How does a small helical protein hold on to a surface made largely of strands and loops? On this ferroxidase from Panagrolaimus, the site mixed nonpolar side chains, such as Val80, Trp91 and Pro99, with polar and charged ones, such as Asn82, Ser93 and Arg101. A binder had to cover the first kind without leaving the second short of partners.

The target sequence was: MLASLRPMCSQWSLFLKRSSCQITTFNQNDYERVAEDTLEHLYDYLDQLPEQVDVEPEYDCSYAMGVFTAKISNKVGTYVINKQSPNRQIWLSSPYSGPKRYDFIDKKWIYSHDNVSMHSLLQKEFEKIFGNDKIRIIQLEKDLAKRV

The starting minibinder, 67 residues long, was: DSIEDVMREFEELMEMIENGEDPDDAMEEFDRLFDRYERIWEKIKDPTTRRRITYPFIRLMMMHIRD

This is the structural model for those sequences.
């Protein structure tokens, strides 16, 4: 008889745990750690990209004070990606796709309007720019997901 | 909704932030202006015009980080 009461309580406990994970598991400290990790690894990869693909002489990346920039070429232009700490977001300006705002959802930086991740968008655009399949920006997303 | 109106409102918002206005109100204004900017961006196909209208927005992004 006691066993029949416990299963119902267990169902409510599982429901509350799921709701709590969706609402309270990503605080400001988590944001700061994950956002910094994201931009640092993106910088490290893209700064070394000329070792793997041919780039124009003006190719240049920088990361400082929460702002990542990547000048691709005079023709393509510049990517800017920055932390927006008050909103717990990352903001992107892409020369091809324009402005995007990303939320960290299910271990990915997601644009809510189309559910496409920042890394997926950058992967596609860099493949278009450099005309090859050597771009591994999406691997950075997979690696980030293992660390969070 | 015109690009000039959105750019003017971004410039006004930058001035509010420099004057130490309430960050919560400023972020709500950023979100609203960002949505309008995204819609206008999709309508503009000329690459030169797109680059011109992006510059003030990038400045606003960079100012927000420093605060």
């Amino acid at each position: 008889m006691l066993a029949s009461l416990r299963p119902m309580c267990s169902q409510w406990s599982l429901f509350l745990k799921r709701s709590s994970c969706q609402i309270t598991t990503f605080n400001q400290n988590d944001y700061e750690r994950v956002a910094e990790d994201t931009l640092e690894h993106l910088y490290d990869y893209l700064d070394q990209l000329p070792e793997q693909v041919d780039v124009e002489p003006e190719y240049d990346c920088s990361y400082a004070m929460g702002v990542f920039t990547a000048k691709i070429s005079n023709k393509v232009g510049t990517y800017v990606i920055n932390k927006q700490s008050p909103n717990r977001q990352i903001w992107l300006s892409s020369p091809y796709s324009g402005p995007k705002r990303y939320d960290f959802i299910d271990k990915k930086w997601i644009y809510s309007h189309d559910n496409v991740s920042m890394h997926s968008l950058l992967q596609k655009e860099f493949e278009k720019i450099f005309g090859n399949d050597k771009i591994r920006i999406i691997q950075l997303e997979k690696d980030l997901a293992k660390r969070v | 909704d015109s690009i000039e109106d959105v750019m003017r409102e971004f410039e006004e918002l930058m001035e509010m932030i420099e004057n130490g206005e309430d960050p919560d109100d400023a972020m709500e204004e950023f979100d609203r202006l960002f949505d309008r900017y995204e819609r206008i961006w999709e309508k503009i196909k000329d690459p030169t015009t797109r680059r011109r209208i992006t510059y003030p927005f990038i400045r606003l992004m960079m100012m927000h980080i420093r605060d």

All structures and outcomes here were computed, and none was measured in an experiment. The binder faced the site with its second and third helices, and each candidate was a set of changes to the working design, the best binder up to that point.

## Asp31, Phe34 and Arg50

Swapped into the starting design, Asp31 to Glu, Phe34 to His and Arg50 to Gln impaired predicted binding. On helix 2, Asp31 had formed a salt bridge with the target's Arg101, while Phe34 lay against its Trp91, Pro99, Lys100 and Arg101. Arg50, on helix 3, had only grazed the target's Tyr96. The candidate could not be placed reliably, perhaps because histidine was too polar for the phenyl ring's position.

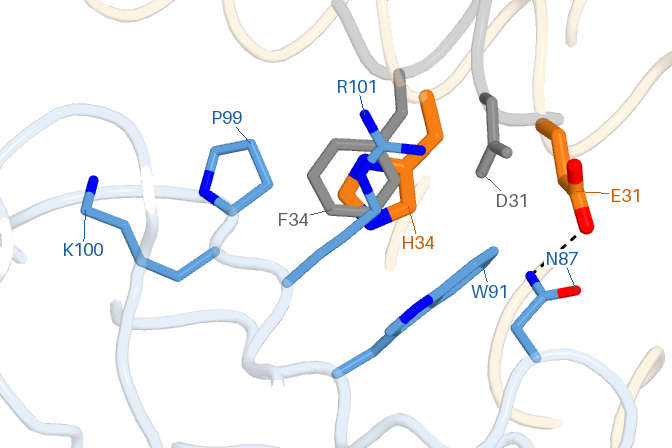
Phe34 to His and Asp31 to Glu near the target's Trp91, Pro99 and Arg101, with old side chains gray, new ones orange and target residues blue. In every panel, a dashed line is a polar contact in that particular model; the discussion ignores those that don't recur across predictions.

## Phe34 and Met61

The predicted effect of Phe34 to Met and Met61 to Leu, judged against the working design, was a reduction in binding. Met61, on helix 3, had reached the target's Val80, Asn82, Trp91 and Leu92. No trustworthy complex emerged. Both replacements were hydrophobic, which suggested that shape also mattered at one or both positions.

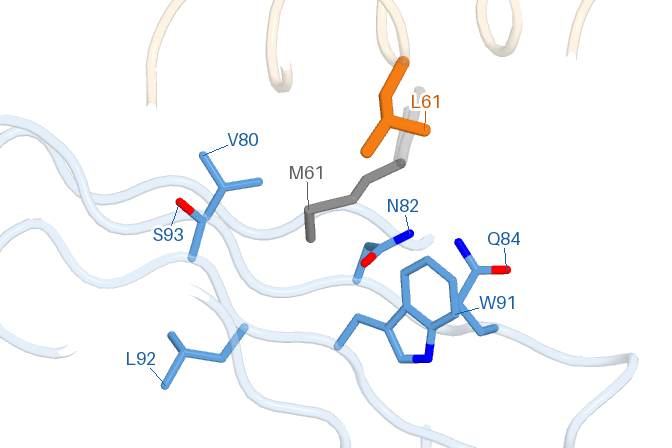
Met61 to Leu, laid onto the earlier design's pose, near the target's Val80, Asn82 and Trp91.

## Asp31 and Ile65

Given Asp31 to Glu and Ile65 to Ala, the candidate was expected to surpass the working design in binding. The longer Glu31 gave up the Arg101 salt bridge to hydrogen-bond with the target's Asn87 and rest against Trp91. Near the end of helix 3, Ile65 had touched the target's Met65, Gly66, Val67, Asn82 and Lys83, whereas alanine kept only Asn82. Glutamate's reach may have helped, or the smaller alanine may have eased the fit. Both changes were carried forward.

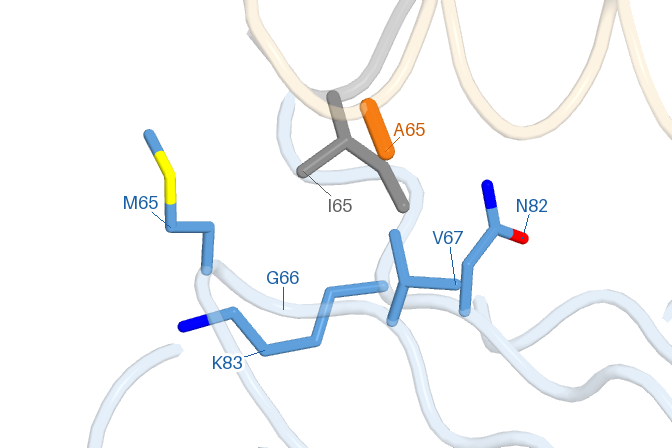
Ile65 to Ala beside the target's Met65, Val67 and Asn82.

## Glu31, Phe34 and Ile58

Glu31 to Ser, Phe34 to Val and Ile58 to Phe sharply weakened modelled binding, and the binder's position became uncertain. Serine and valine were probably too short to replace the old contacts around the target's Trp91. On helix 3, a bulky ring may also have crowded the target's Val80, where Ile58 had rested.

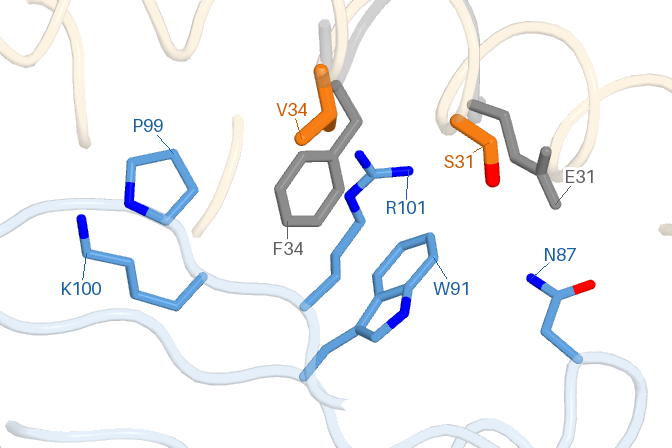
Phe34 to Val and Glu31 to Ser near the target's Asn87, Trp91 and Pro99.

## Asp35, Tyr37 and Glu38

For Asp35 to Arg, Tyr37 to Leu and Glu38 to Met, all on helix 2, the computed effect was a large loss of binding. Both acids had paired with the target's Arg101, Glu38 had hydrogen-bonded to its Tyr111, and Tyr37 had leaned on its Pro99. No dependable pose remained. Removing the acids and putting a positive charge beside Arg101 plausibly turned attraction into repulsion.

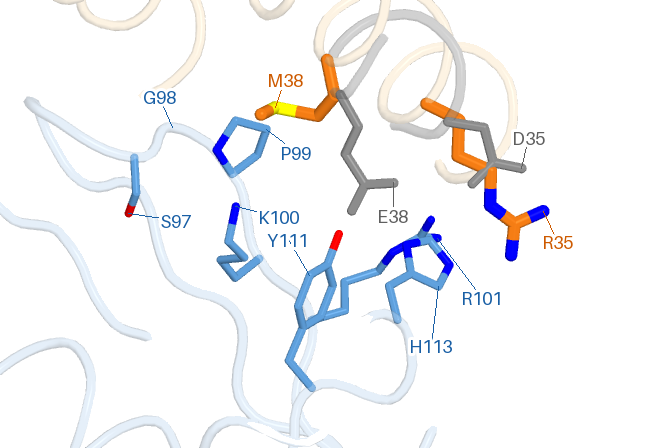
Glu38 to Met and Asp35 to Arg, laid onto the earlier design's pose, near the target's Arg101 and Tyr111.

## Phe34 and Tyr37

With Phe34 to Gln and Tyr37 to His, the candidate was expected to bind far less well than the working design. Both original rings had covered the target's Pro99, and proline sits well against aromatic faces. The more polar replacements yielded no credible placement, possibly because that cover had thinned.

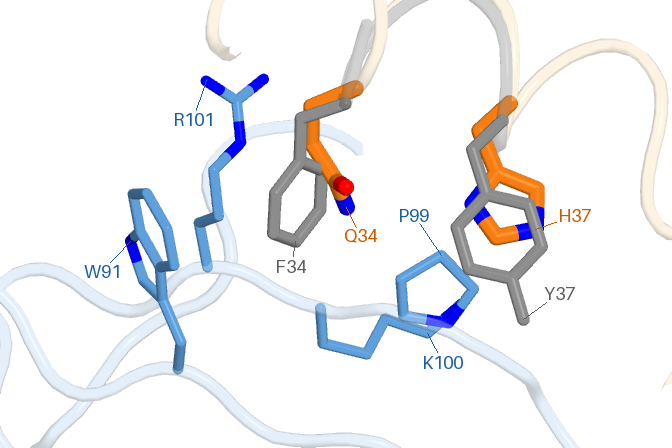
Phe34 to Gln and Tyr37 to His around the target's Trp91 and Pro99.

## Glu12, Phe30 and Glu38

Introducing Glu12 to Arg, Phe30 to Leu and Glu38 to Met greatly impaired predicted binding. Glu12, on helix 1, had made no lasting contact, but Phe30, on helix 2, had met the target's Trp91. The docking was again unresolved. Methionine could not reproduce Glu38's salt bridge to the target's Arg101, one possible cause among the three changes.

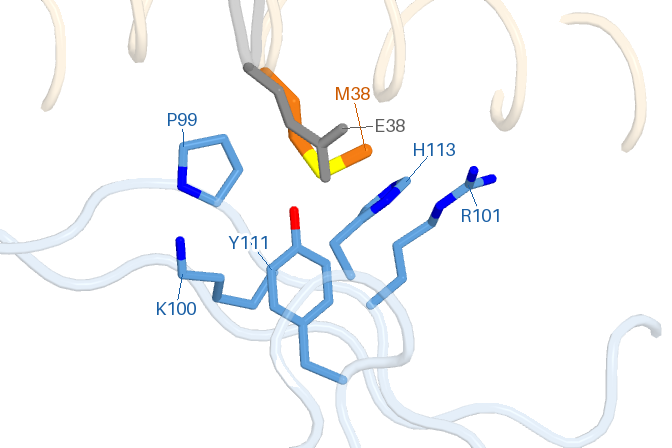
Glu38 to Met near the target's Pro99, Arg101 and Tyr111.

## Glu31, Phe34 and Arg50

The modelled effect of Glu31 to Asp, Phe34 to Met and Arg50 to Met was a steep drop in binding. The binder shifted on the target. Asp31 regained Arg101 at the expense of Asn87 and Trp91, and Met50 only brushed Tyr96 and Ser97. Met34 kept Pro99 and Arg101 but lost Trp91 and Lys100, suggesting that a flexible chain spanned this patch less well than a ring.

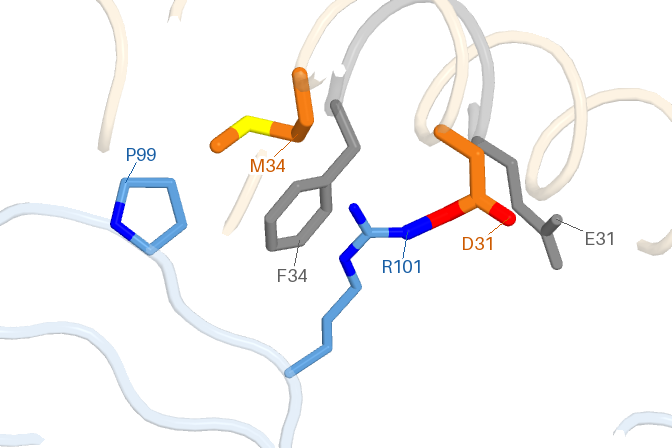
Phe34 to Met and Glu31 to Asp near the target's Pro99 and Arg101, with the old binder laid onto the new pose.

## Glu31, Phe34 and Asp35

Given Glu31 to Val, Phe34 to Tyr and Asp35 to Gly, predicted binding fell far short of the working design's. Tyr34 kept most of the ring's packing and added hydrogen bonds to the target's backbone at Leu92 and Lys100. But Val31 lost the bond to Asn87, Gly35 lost the Arg101 salt bridge, and the binder's Met61 let go of Trp91, Leu92 and its backbone bond with Asn82. The new bonds apparently did not repay those losses, and glycine may also have loosened the helix.

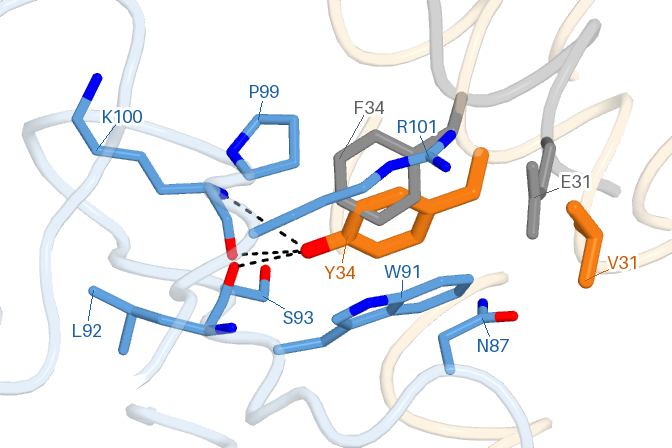
Phe34 to Tyr and Glu31 to Val near the target's Asn87, Trp91, Leu92 and Lys100.

## Asp35 and Arg51

Placed in the working design, Asp35 to Tyr and Arg51 to Gly lowered predicted binding. Tyr35 lay against the target's Arg101 but could not pair with its charge. On helix 3, Arg51 had hydrogen-bonded to the backbone of the target's Asn74, while glycine held nothing. Either lost polar contact could have explained the decline.

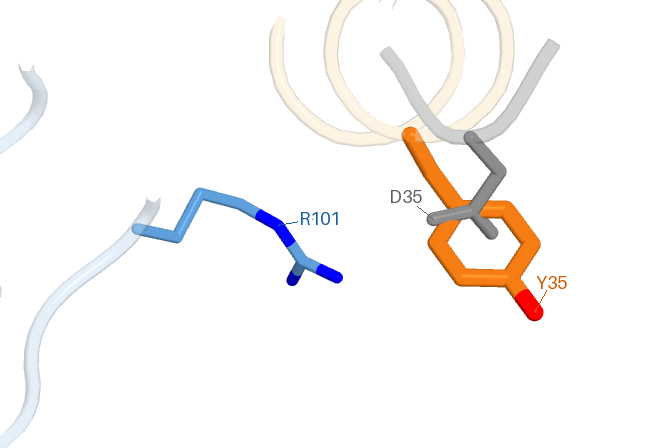
Asp35 to Tyr beside the target's Arg101.

## Phe34 and Glu38

The computed effect of Phe34 to Tyr and Glu38 to Arg was a major reduction in binding, with no convincing arrangement of the two proteins. An arginine now replaced an acid that had paired with the target's Arg101. Repulsion was a reasonable explanation, although the added hydroxyl at position 34 could have contributed.

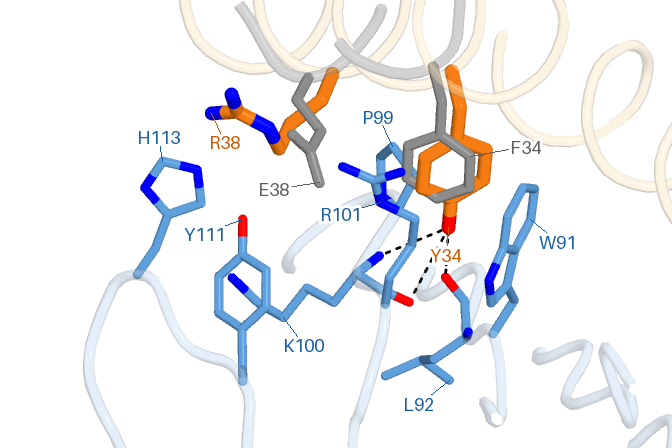
Phe34 to Tyr and Glu38 to Arg near the target's Pro99, Arg101 and Tyr111.

## Ile17, Phe30 and Met62

Carrying Ile17 to Val, Phe30 to Leu and Met62 to Glu, the candidate was expected to trail the working design in binding. Position 17, on helix 1, stayed off the target, and Leu30 still touched its Trp91. On helix 3, Glu62 lost methionine's faint contact with the target's Val67, while neighbouring Met61 lost Leu92 and its backbone bond with Asn82. A charge beside this nonpolar patch may have unsettled the helix's fit.

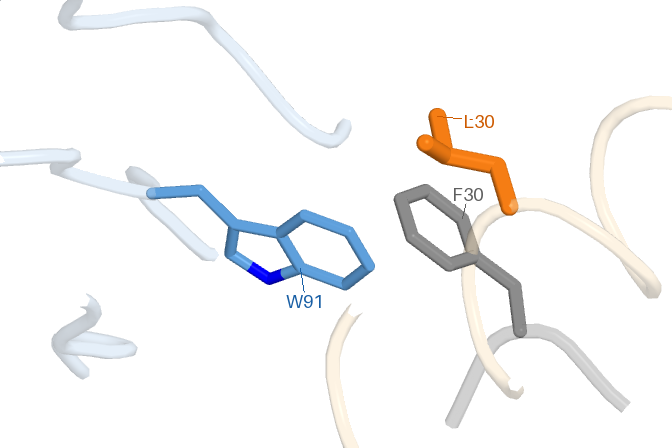
Phe30 to Leu against the target's Trp91.

## Phe34, Trp41 and Met61

Together, Phe34 to Tyr, Trp41 to His and Met61 to Ile severely impaired modelled binding. Trp41, on helix 2, had spread over the target's loop at Pro95, Ser97, Gly98 and Pro99. Histidine offered less surface, and branched isoleucine lacked methionine's reach. With no reliable complex to inspect, these remained possible reasons only.

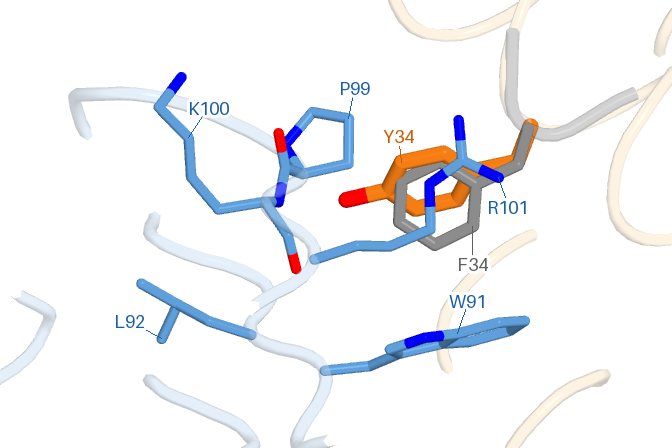
Phe34 to Tyr, laid onto the earlier design's pose, near the target's Trp91, Pro99 and Arg101.

## Phe34 and Trp41

The predicted result of Phe34 to Val and Trp41 to His was much weaker binding. Both changes shrank side chains that had flanked the target's Pro99, and the binder's placement was left in doubt. The loop appeared to favor broad aromatic cover.

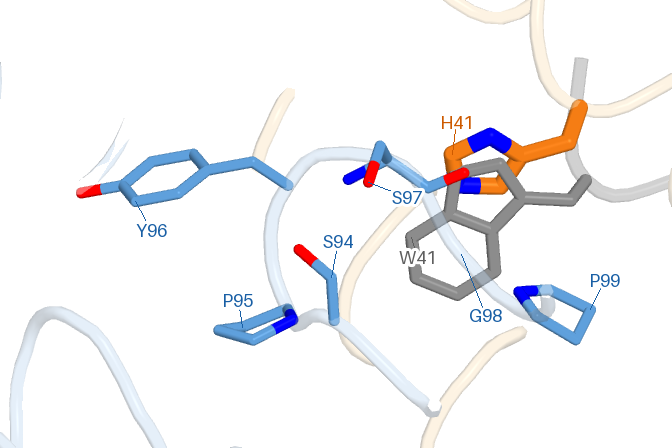
Trp41 to His beside the target's loop from Ser94 to Pro99.

## Met27, Thr54 and Asp67

Given Met27 to Gln, Thr54 to His and Asp67 to Gln, the candidate was expected to far surpass the working design in binding. On helix 3, Thr54 had scarcely reached the target's Ser93. His54 hydrogen-bonded to that serine and to the backbone of Thr78, and nestled against Ser94 and Pro95. On helix 2, Gln27 replaced methionine's glancing contacts with a hydrogen bond to the target's Gln84 and packing on Pro86, although the binder's His64 lost its own bond to Gln84. The binder's terminal residue 67 stayed free.

Polar side chains long enough to find partners probably explained the gain, but no change was tested alone. All three were carried forward.

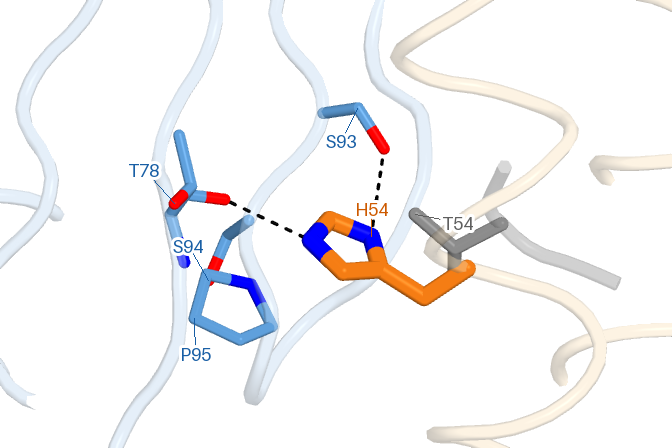
Thr54 to His among the target's Thr78, Ser93, Ser94 and Pro95.

## Met14, Met61 and His64

Swapped into the new working design, Met14 to Gln, Met61 to Ala and His64 to Ile strongly reduced predicted binding. Position 14, on helix 1, remained out of contact, and Ile64, on helix 3, lost a marginal touch on the target's Gln84. Met61 had spanned the target's Val80, Asn82, Trp91, Leu92 and Ser93, whereas alanine merely skimmed Val67 and Val80. That emptied space was the likeliest cause.

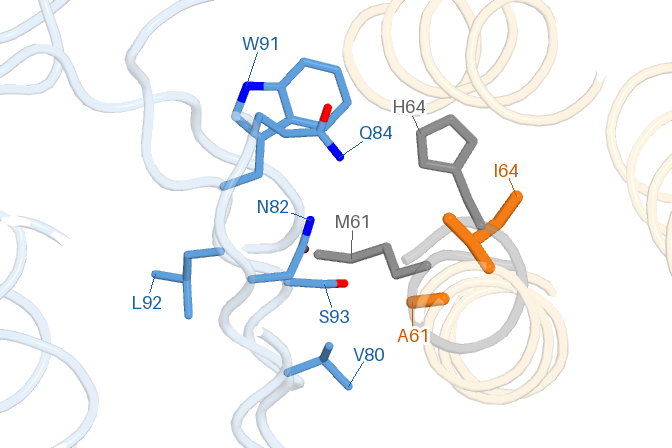
Met61 to Ala and His64 to Ile near the target's Val80, Asn82, Gln84 and Trp91.

## The design and its target

The best design overall combined Met27 to Gln, Asp31 to Glu, Thr54 to His, Ile65 to Ala and Asp67 to Gln. It was predicted to bind far better than the start, with a confidently modelled interface.

Its sequence was: DSIEDVMREFEELMEMIENGEDPDDAQEEFERLFDRYERIWEKIKDPTTRRRIHYPFIRLMMMHARQ

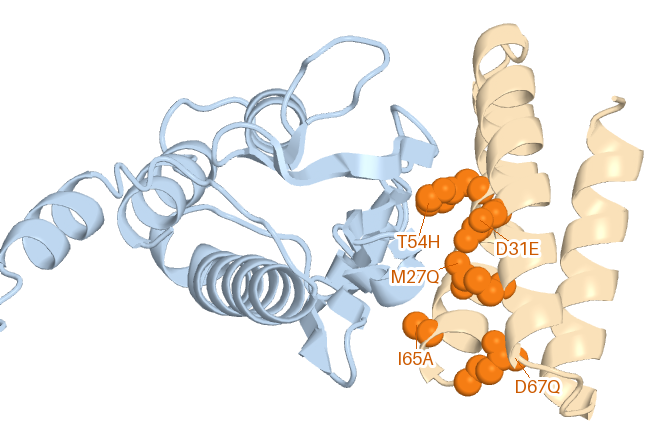
The final complex, with the target pale blue, the binder pale orange and side chains that differ from the start as orange spheres.

Because changes always came in groups, the lessons for single positions were inferences. The predictions favored a hydrophobic centre on the binder: Phe30 and Phe34 against the target's Trp91, Phe34, Tyr37 and Trp41 around its Pro99, and a long, unbranched Met61 across its strands, with Ile58 and Met62 on its Val80. Around that centre they favored acids at 35 and 38 for the target's Arg101, and side chains able to reach hydrogen-bond partners: Gln27 for the target's Gln84, Glu31 for its Asn87, His54 for its Ser93 and Thr78, and Arg51 for its loop backbone. A small residue sufficed at 65.

The predictions argued against positive charge facing the target's Arg101, an acid at binder position 62, and smaller or more polar side chains in the centre. Every candidate that replaced the binder's Phe34 or Met61, even conservatively, was predicted to bind less well.